User: What is the target, and where does the binder sit?

Expert: It is a ferritin-like domain-containing protein from the PVC group of bacteria. A 73-residue minibinder lies across a mostly helical surface that mixes hydrophobic and charged side chains. All structures and binding effects here are computed, not measured, and may be mistaken.

User: Here is the target: MATMMLGNLLDHAADLERQVARFYAAVRDTSQDNGVRLLTYYLARHCRHQEQGLADLDSEQRRRIRAIEIEHDTPVPAGPALHGLNLPPDAMADTMTGTMLIQAAIGYDTQLTDFYRGILEQPLTDEARRVLETLIRIEERDIVRLEKMLAMHYFEESESEASVTDH

And the starting binder: MKFRERLKELEEEFDEEEIEMLKEFLEDQEERLEKLGKLSDEAEEKIFNMAKKFIELFPNEDDKEEIKEFFKQ

Predicted structure:
């Protein structure tokens, strides 16, 4: 069991979003698949916006919330420890399919959500609980959107439409 | 080129951030296709339709504002 300030958790979450945004941007910049490029344009931008939302907190309530001590018994996720995104260097980005990327993105969001839920198992103030529940709701919304895209076979259609070859 | 006129039609249906993302993507794809010698009306139409279908699946996101609203008080 370890303790941390909730403010440190929020700062770590913002840093993770920034790291993941950089990863998606690297895939975007190296992929030759239009569907993968479009998805990574979205994901990189989306993660950047979530980072900004977490970082732009500037209020008296923010100071009080950031000082809340929380306990957790699971490791805080880190960029290299994003198990669902055990993704290869830039050289392998050319073999990444859109389906693989969506599955990796779902894995990241699920891992982060599981971490937040682990903290919710501890005694928390109502304020801290609401913060974590908001973060979970956001990640679950993303997971639903990504799963919907898989179920609709979006990349099978996008790859066909975007793969324009001579003749 | 042609997508710029069609993006203006979408500005009433989607928010500024979605349109900006689409513009960035489409401009990069146009440039890439020009360098590969594959730019054509057909290629542009296919890419535009792919991108439009994409944003219909991922509508405007209120998550950033929800986070900011909760903590701005």
């Amino acid at each position: 069991m370890a303790t941390m300030m909730l403010g440190n958790l929020l700062d770590h979450a913002a840093d993770l979003e920034r790291q993941v945004a950089r990863f998606y941007a690297a895939v975007r910049d190296t992929s030759q698949d239009n569907g993968v490029r479009l998805l990574t344009y979205y994901l990189a931008r989306h993660c950047r916006h979530q980072e900004q939302g977490l970082a732009d907190l500037d209020s008296e309530q923010r100071r009080r919330i950031r000082a809340i001590e929380i306990e957790h018994d699971t490791p805080v996720p880190a960029g290299p420890a994003l198990h669902g995104l055990n993704l290869p260097p830039d050289a392998m980005a050319d073999t990444m399919t859109g389906t693989m990327l969506i599955q990796a993105a779902i894995g990241y969001d699920t891992q982060l959500t599981d971490f937040y839920r682990g903290i919710l198992e501890q005694p928390l103030t109502d304020e801290a609980r609401r913060v974590l529940e908001t973060l979970i709701r956001i990640e679950e919304r993303d997971i639903v959107r990504l799963e919907k895209m898989l179920a609709m076979h979006y990349f099978e259609e996008s790859e066909s439409e975007a793969s324009v070859t001579d003749h | 080129m042609k997508f710029r006129e069609r993006l203006k039609e979408l500005e009433e249906e989607f928010d500024e951030e979605e349109i900006e993302m689409l513009k960035e993507f489409l401009e990069d794809q146009e440039e890439r296709l020009e360098k590969l010698g594959k730019l054509s009306d057909e290629a542009e139409e296919k890419i535009f339709n792919m991108a439009k279908k994409f944003i219909e699946l991922f509508p405007n996101e209120d998550d950033k504002e929800e986070i900011k609203e909760f903590f701005k008080q």

In the binder, M21 rests on target Y42 and R45, K64 meets target H49, and K72 has no steady partner. What do M21L, K64R and K72Q do?

Expert: They are predicted to improve binding, and this variant becomes the best design so far. The binder shifts, placing L21 against target R37 and Y41, while R64 keeps target H49 and hydrogen-bonds to Q52. Arginine's reach may help, but no replacement is tested alone.

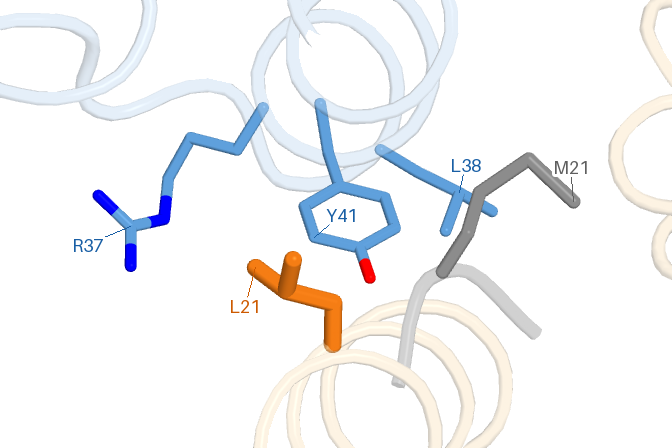
M21L near target R37, L38 and Y41, overlaid in the new pose, with the old side chain gray, the new orange and the target blue. In every panel, a dashed line is a polar contact in that particular model; the discussion ignores those that don't recur across predictions.

User: Binder E17 now pairs with target R28 and touches Y41; binder D63 pairs with target R141 and contacts H46 and I138. What about E17L and D63Q?

Expert: Predicted affinity decreases, so neither is kept. In a shifted pose, L17 only grazes target R45, and Q63 retains target H46 and I138 but not R141. Losing both arginine partners is a plausible cause.

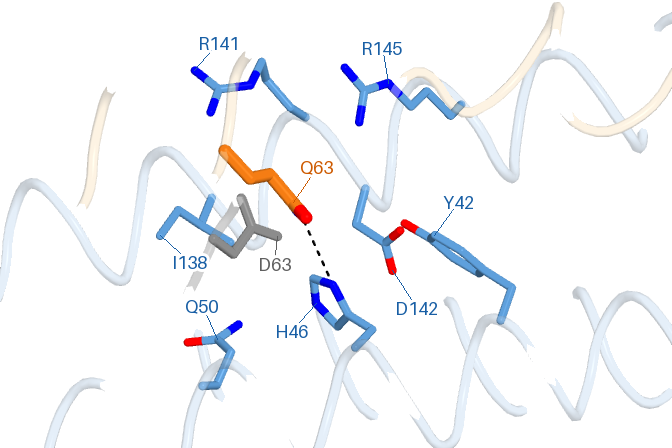
D63Q among target H46, I138, R141 and D142.

User: In the binder's loop, N60 leans on target R45 and E61 brushes target H49. How do N60L and E61P fare?

Expert: The variant is predicted to bind far better and becomes the best design so far. L60 nestles among target Y42, R45, H46 and H49, and P61 meets target H46 and R145. The pose shifts, pairing binder E17 with target R45. Leucine probably buries more surface while proline stiffens the loop, though their shares cannot be separated.

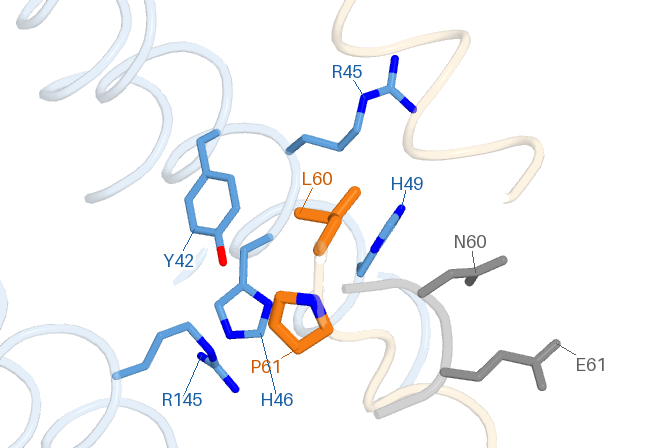
N60L and E61P, overlaid in the new pose, with target Y42, R45, H46, H49 and R145.

User: What of E17Q, F25K and F54Y? E17 contacts target R45 and H49, F25 covers target R37, L38 and Y41, and F54 sits on target L38, Y42 and M149.

Expert: This scores far below the best design so far. No reliable pose emerges, so the new contacts are unknown. Replacing an aromatic ring with a positive charge beside target R37 may contribute.

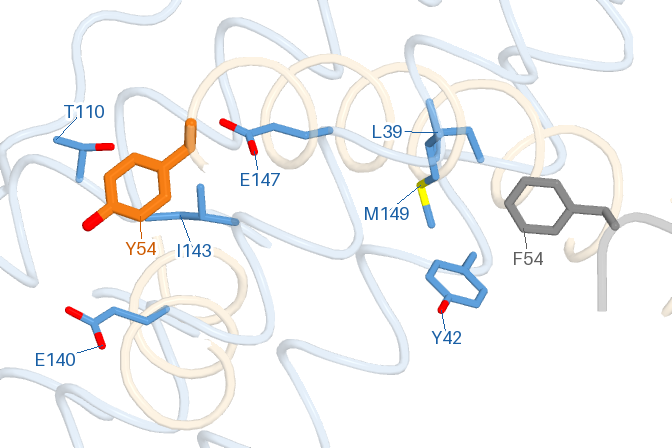
F54Y laid onto the earlier pose, with target residues including L39, Y42 and M149.

User: Binder F70 touches target L10, V131 and T134, and binder F71 touches target L10 and R62. What happens with F70L and F71M?

Expert: Predicted binding is about the same, and the phenylalanines stay. L70 trades target L10 for R130, while M71 keeps both partners and adds a backbone hydrogen bond with target R62. Other hydrophobic side chains apparently serve here too.

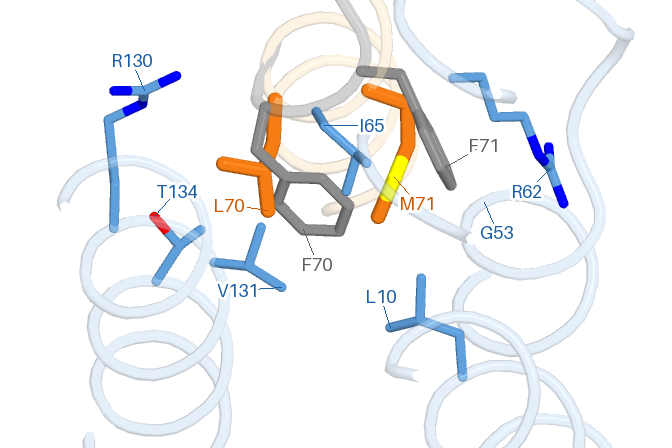
F70L and F71M beside target L10, R62, R130, V131 and T134.

User: And F25L, F54P and L60Q? Both phenylalanines contact target L38, and L60 lies between target Y42, R45, H46 and H49.

Expert: The result is a far poorer predicted binder that cannot be placed with confidence. Proline likely disrupts the binder's third helix, and glutamine may suit the loop's niche less well than leucine.

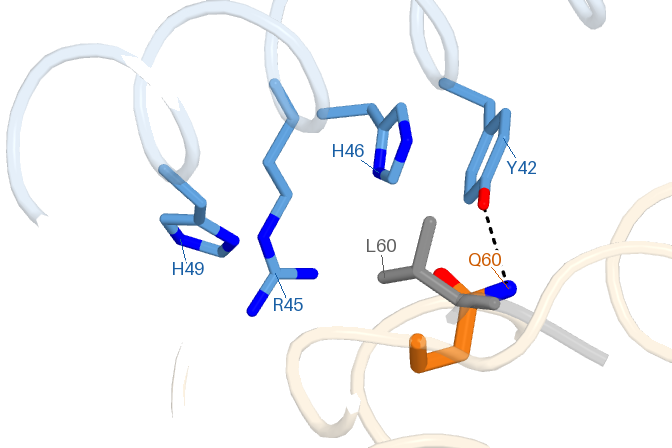
L60Q with target Y42, R45, H46 and H49.

User: Binder M50 lies against target N34, G35 and L38, sharing that leucine with binder F54. How about M50K and F54M?

Expert: They are predicted to impair binding and are dropped. As the pose shifts, K50 hydrogen-bonds to the backbone of target Y154, and M54 touches target G35, L38 and Y154 but leaves Y42 and M149. The hydrophobic patch is probably less well covered.

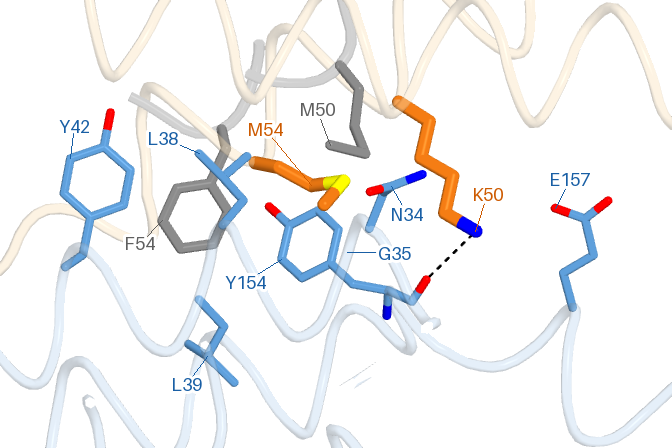
M50K and F54M near target G35, L38, Y42 and Y154.

User: What follows from A51W, F54Y and L60D? A51 touches target L38, while F54 and L60 both meet target Y42.

Expert: Predicted affinity decreases sharply. In a shifted pose, W51 hydrogen-bonds to target Y42, Y54 rests on target M149 and Y154, and D60 bonds with target R45 and H49. The bulky tryptophan may displace the binder, costing more than the polar contacts repay.

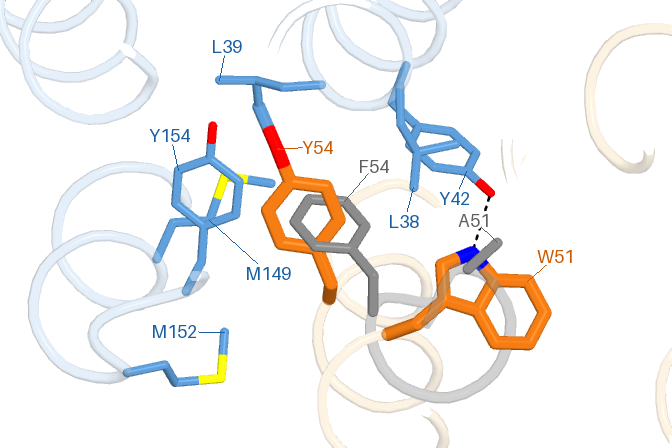
A51W and F54Y among target L38, Y42, M149 and Y154.

User: Binder I67 contacts target G53, L54 and I138. What if I67F accompanies F54V, which removes the ring lying on target L38, Y42 and M149?

Expert: The variant is predicted to bind far worse. F67 adds target T134 and L135, but V54 reaches only target L38 and F155. Valine seems too short, although crowding by F67 could also matter.

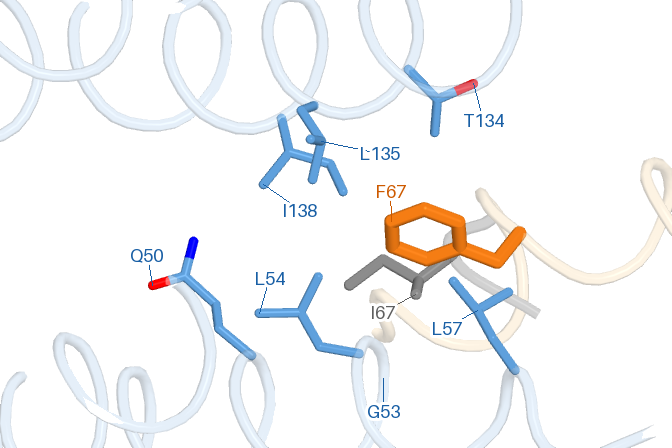
I67F against target G53, L54, T134, L135 and I138.

User: How do F54M, L57E and F71K compare? F54 spans target L38, Y42 and M149, L57 touches target M152, and F71 meets target L10 and R62.

Expert: They score below the best design so far. M54 keeps target L38 and Y42 but loses M149, E57 hardly reaches target M152, and K71 turns to the backbone of target D56. Charged side chains probably sacrifice useful hydrophobic packing here.

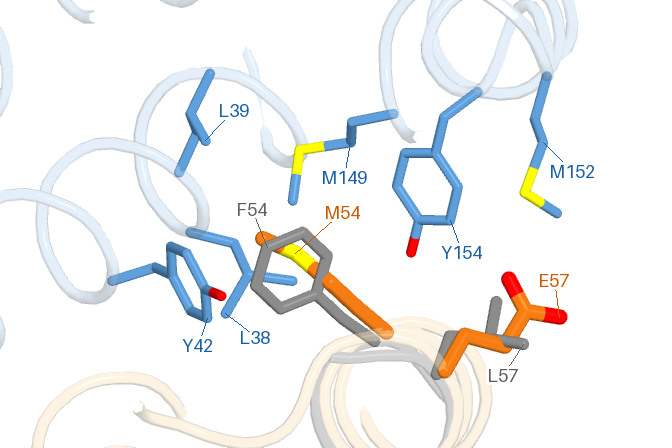
F54M and L57E near target L38, Y42, M149, M152 and Y154.

User: Binder K68 and Q72 only skim target R62 and Q61, respectively. What do K68H and Q72E do?

Expert: Predicted affinity is essentially unchanged, and neither is adopted. H68 hydrogen-bonds to the backbone of target G53, while E72 has no lasting contact. These positions appear peripheral.

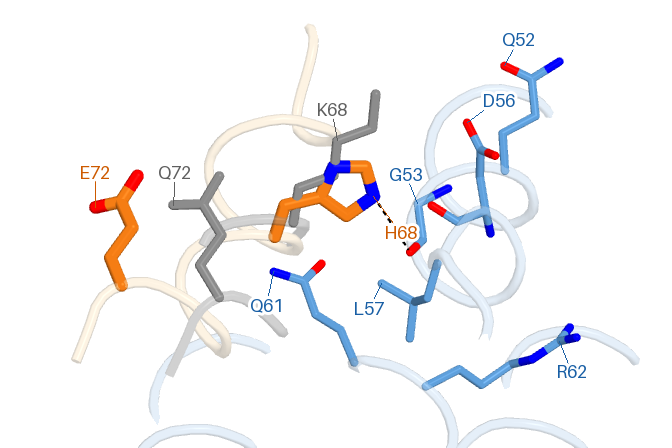
K68H and Q72E with target G53, Q61 and R62.

User: And A51S, P61L and F70L? A51 meets target L38, P61 meets target H46 and R145, and F70 meets target L10, V131 and T134.

Expert: Together they are predicted to impair binding greatly. The pose shifts: S51 hydrogen-bonds to target Y154, L61 loses steady contact, and L70 keeps only target T134. Since F70L is tolerated alongside F71M, suspicion falls on the other two.

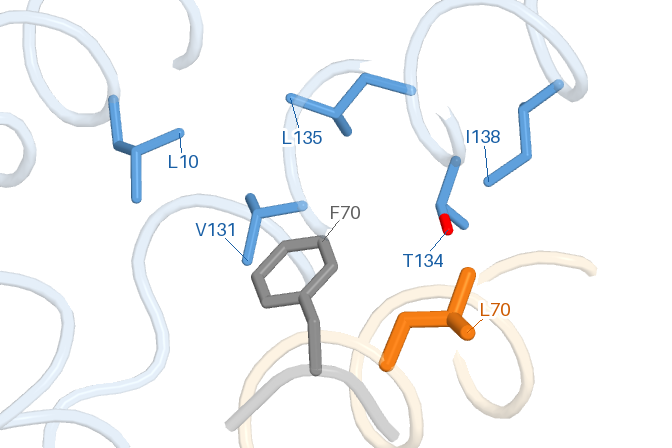
F70L beside target L10, V131 and T134.

User: What about D63N, F70L and Q72L? D63 pairs with target R141 and contacts Q50 and I138, F70 covers target L10, V131 and T134, and Q72 grazes target Q61.

Expert: The variant scores about level with the best design so far, which stands. N63 hydrogen-bonds to target Q50 and R141, L70 keeps target V131 and T134, and L72 remains marginal. Removing repulsion from nearby target D142 may offset the lost salt bridge.

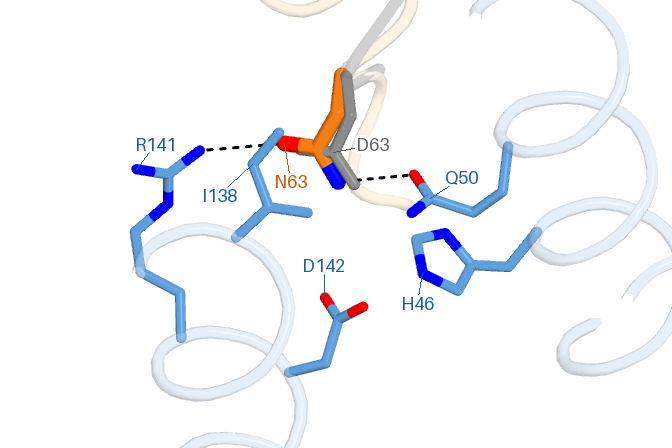
D63N among target Q50, I138, R141 and D142.

User: Binder F58 sits among target Y42, K148, M149 and M152, whereas Q29 just brushes target N34 and R37, and K68 target R62. How do Q29N, F58R and K68H fare?

Expert: They make a far poorer predicted binder, with no dependable pose. F58R is the likeliest cause, since it puts a positive charge in a largely hydrophobic site near target R145 and K148, but it is not isolated.

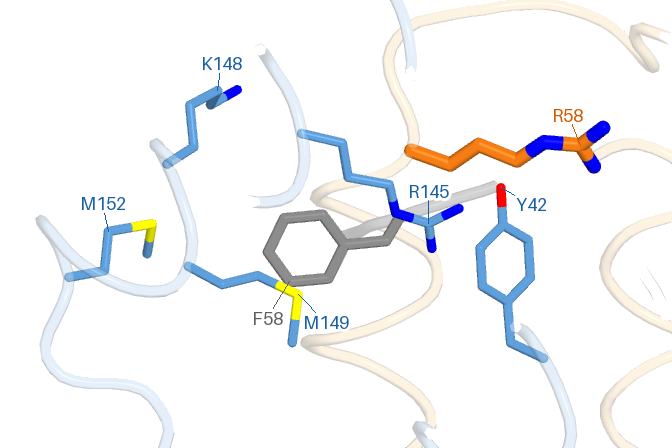
F58R with target Y42, R145, K148, M149 and M152.

User: And E20Q, F54I and E66R? E20 skims target R45, F54 lies on target L38, Y42 and M149, and E66 forms salt bridges with target R137 and R141.

Expert: Predicted affinity decreases steeply. The binder takes a different pose, with Q20 and R66 lacking steady partners and I54 touching target L38, L39, Y42 and Y154. Reversing a charge that faces two arginines probably hurts, as may losing the ring.

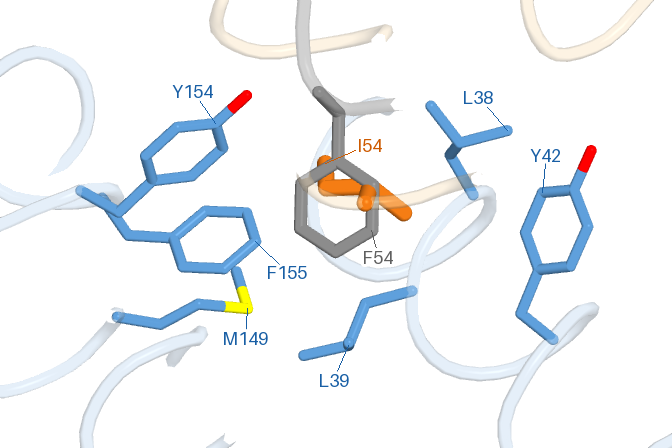
F54I near target L38, L39, Y42, M149 and Y154.

User: What do Q29D, R32D and F58E give? R32 contacts target N34 and R37, which binder Q29 only grazes, and F58 occupies the site around target Y42 and M149.

Expert: The variant is predicted to bind far worse, and its placement is too uncertain to assign contacts. Both charges tried at binder position 58 accompany large losses, suggesting a need for hydrophobic bulk, though other replacements come with each.

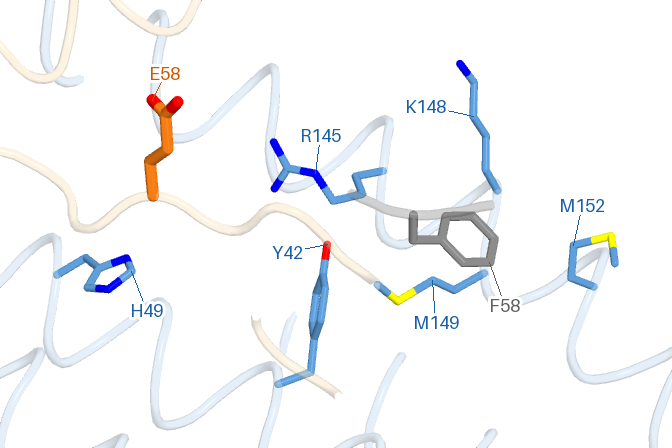
F58E laid onto the earlier pose, with target Y42, K148, M149 and M152.

User: How about F25A, R32L and E66M? F25 covers target R37, L38 and Y41, R32 hydrogen-bonds to target N34, and E66 pairs with target R137 and R141.

Expert: This scores far below the best design so far. A25 retains only target Y41, L32 leans on target Q32 and R37, and M66 touches both its arginines without salt bridges. Lost packing and lost charge pairing may both contribute.

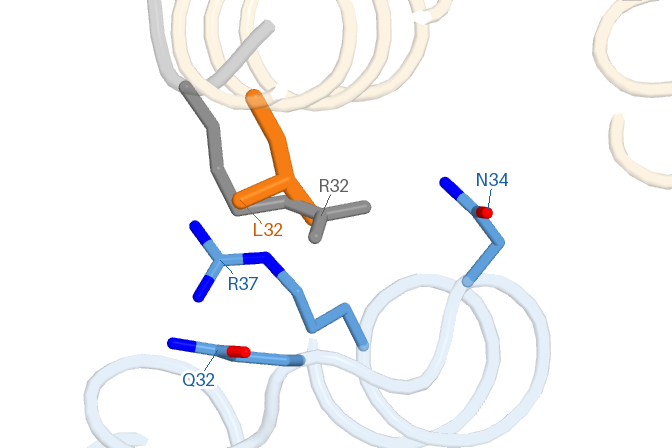
R32L beside target Q32, N34 and R37.

User: Which design is best overall?

Expert: The one carrying M21L, N60L, E61P, K64R and K72Q, which has a confidently modelled interface and is predicted to bind far better than the start: MKFRERLKELEEEFDEEEIELLKEFLEDQEERLEKLGKLSDEAEEKIFNMAKKFIELFPLPDDREEIKEFFQQ

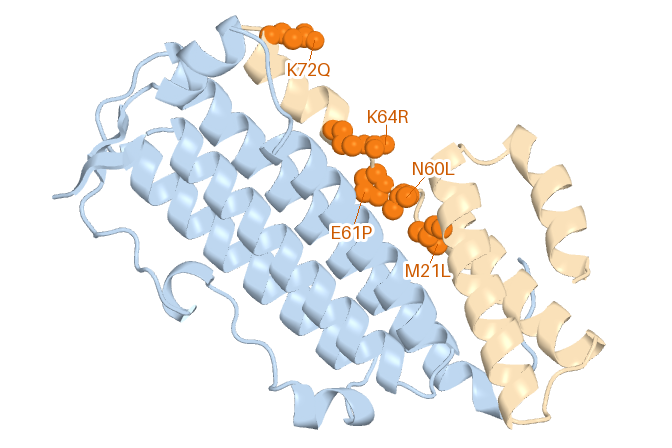
The final complex, with the target pale blue, the binder pale orange and the changed side chains as orange spheres.

User: What does this target want from a binder?

Expert: The predictions favor hydrophobic side chains around target L38, Y42 and M149: phenylalanines at binder positions 25, 54 and 58, a small alanine at 51, and leucine and proline at 60 and 61 against target H46. They also favor acidic partners for the target's arginines, with binder E17 facing target R45 and binder E66 facing target R137 and R141. Binder position 63 accepts aspartate or asparagine, 70 and 71 accept other hydrophobic residues, and 68 and 72 look permissive.

Because replacements come in groups, these are inferences. The predictions argue against charges at binder positions 25, 50, 57 and 58, polar residues at 60, losing the acid at 66, and replacing F54, since every variant that does so is predicted to bind worse.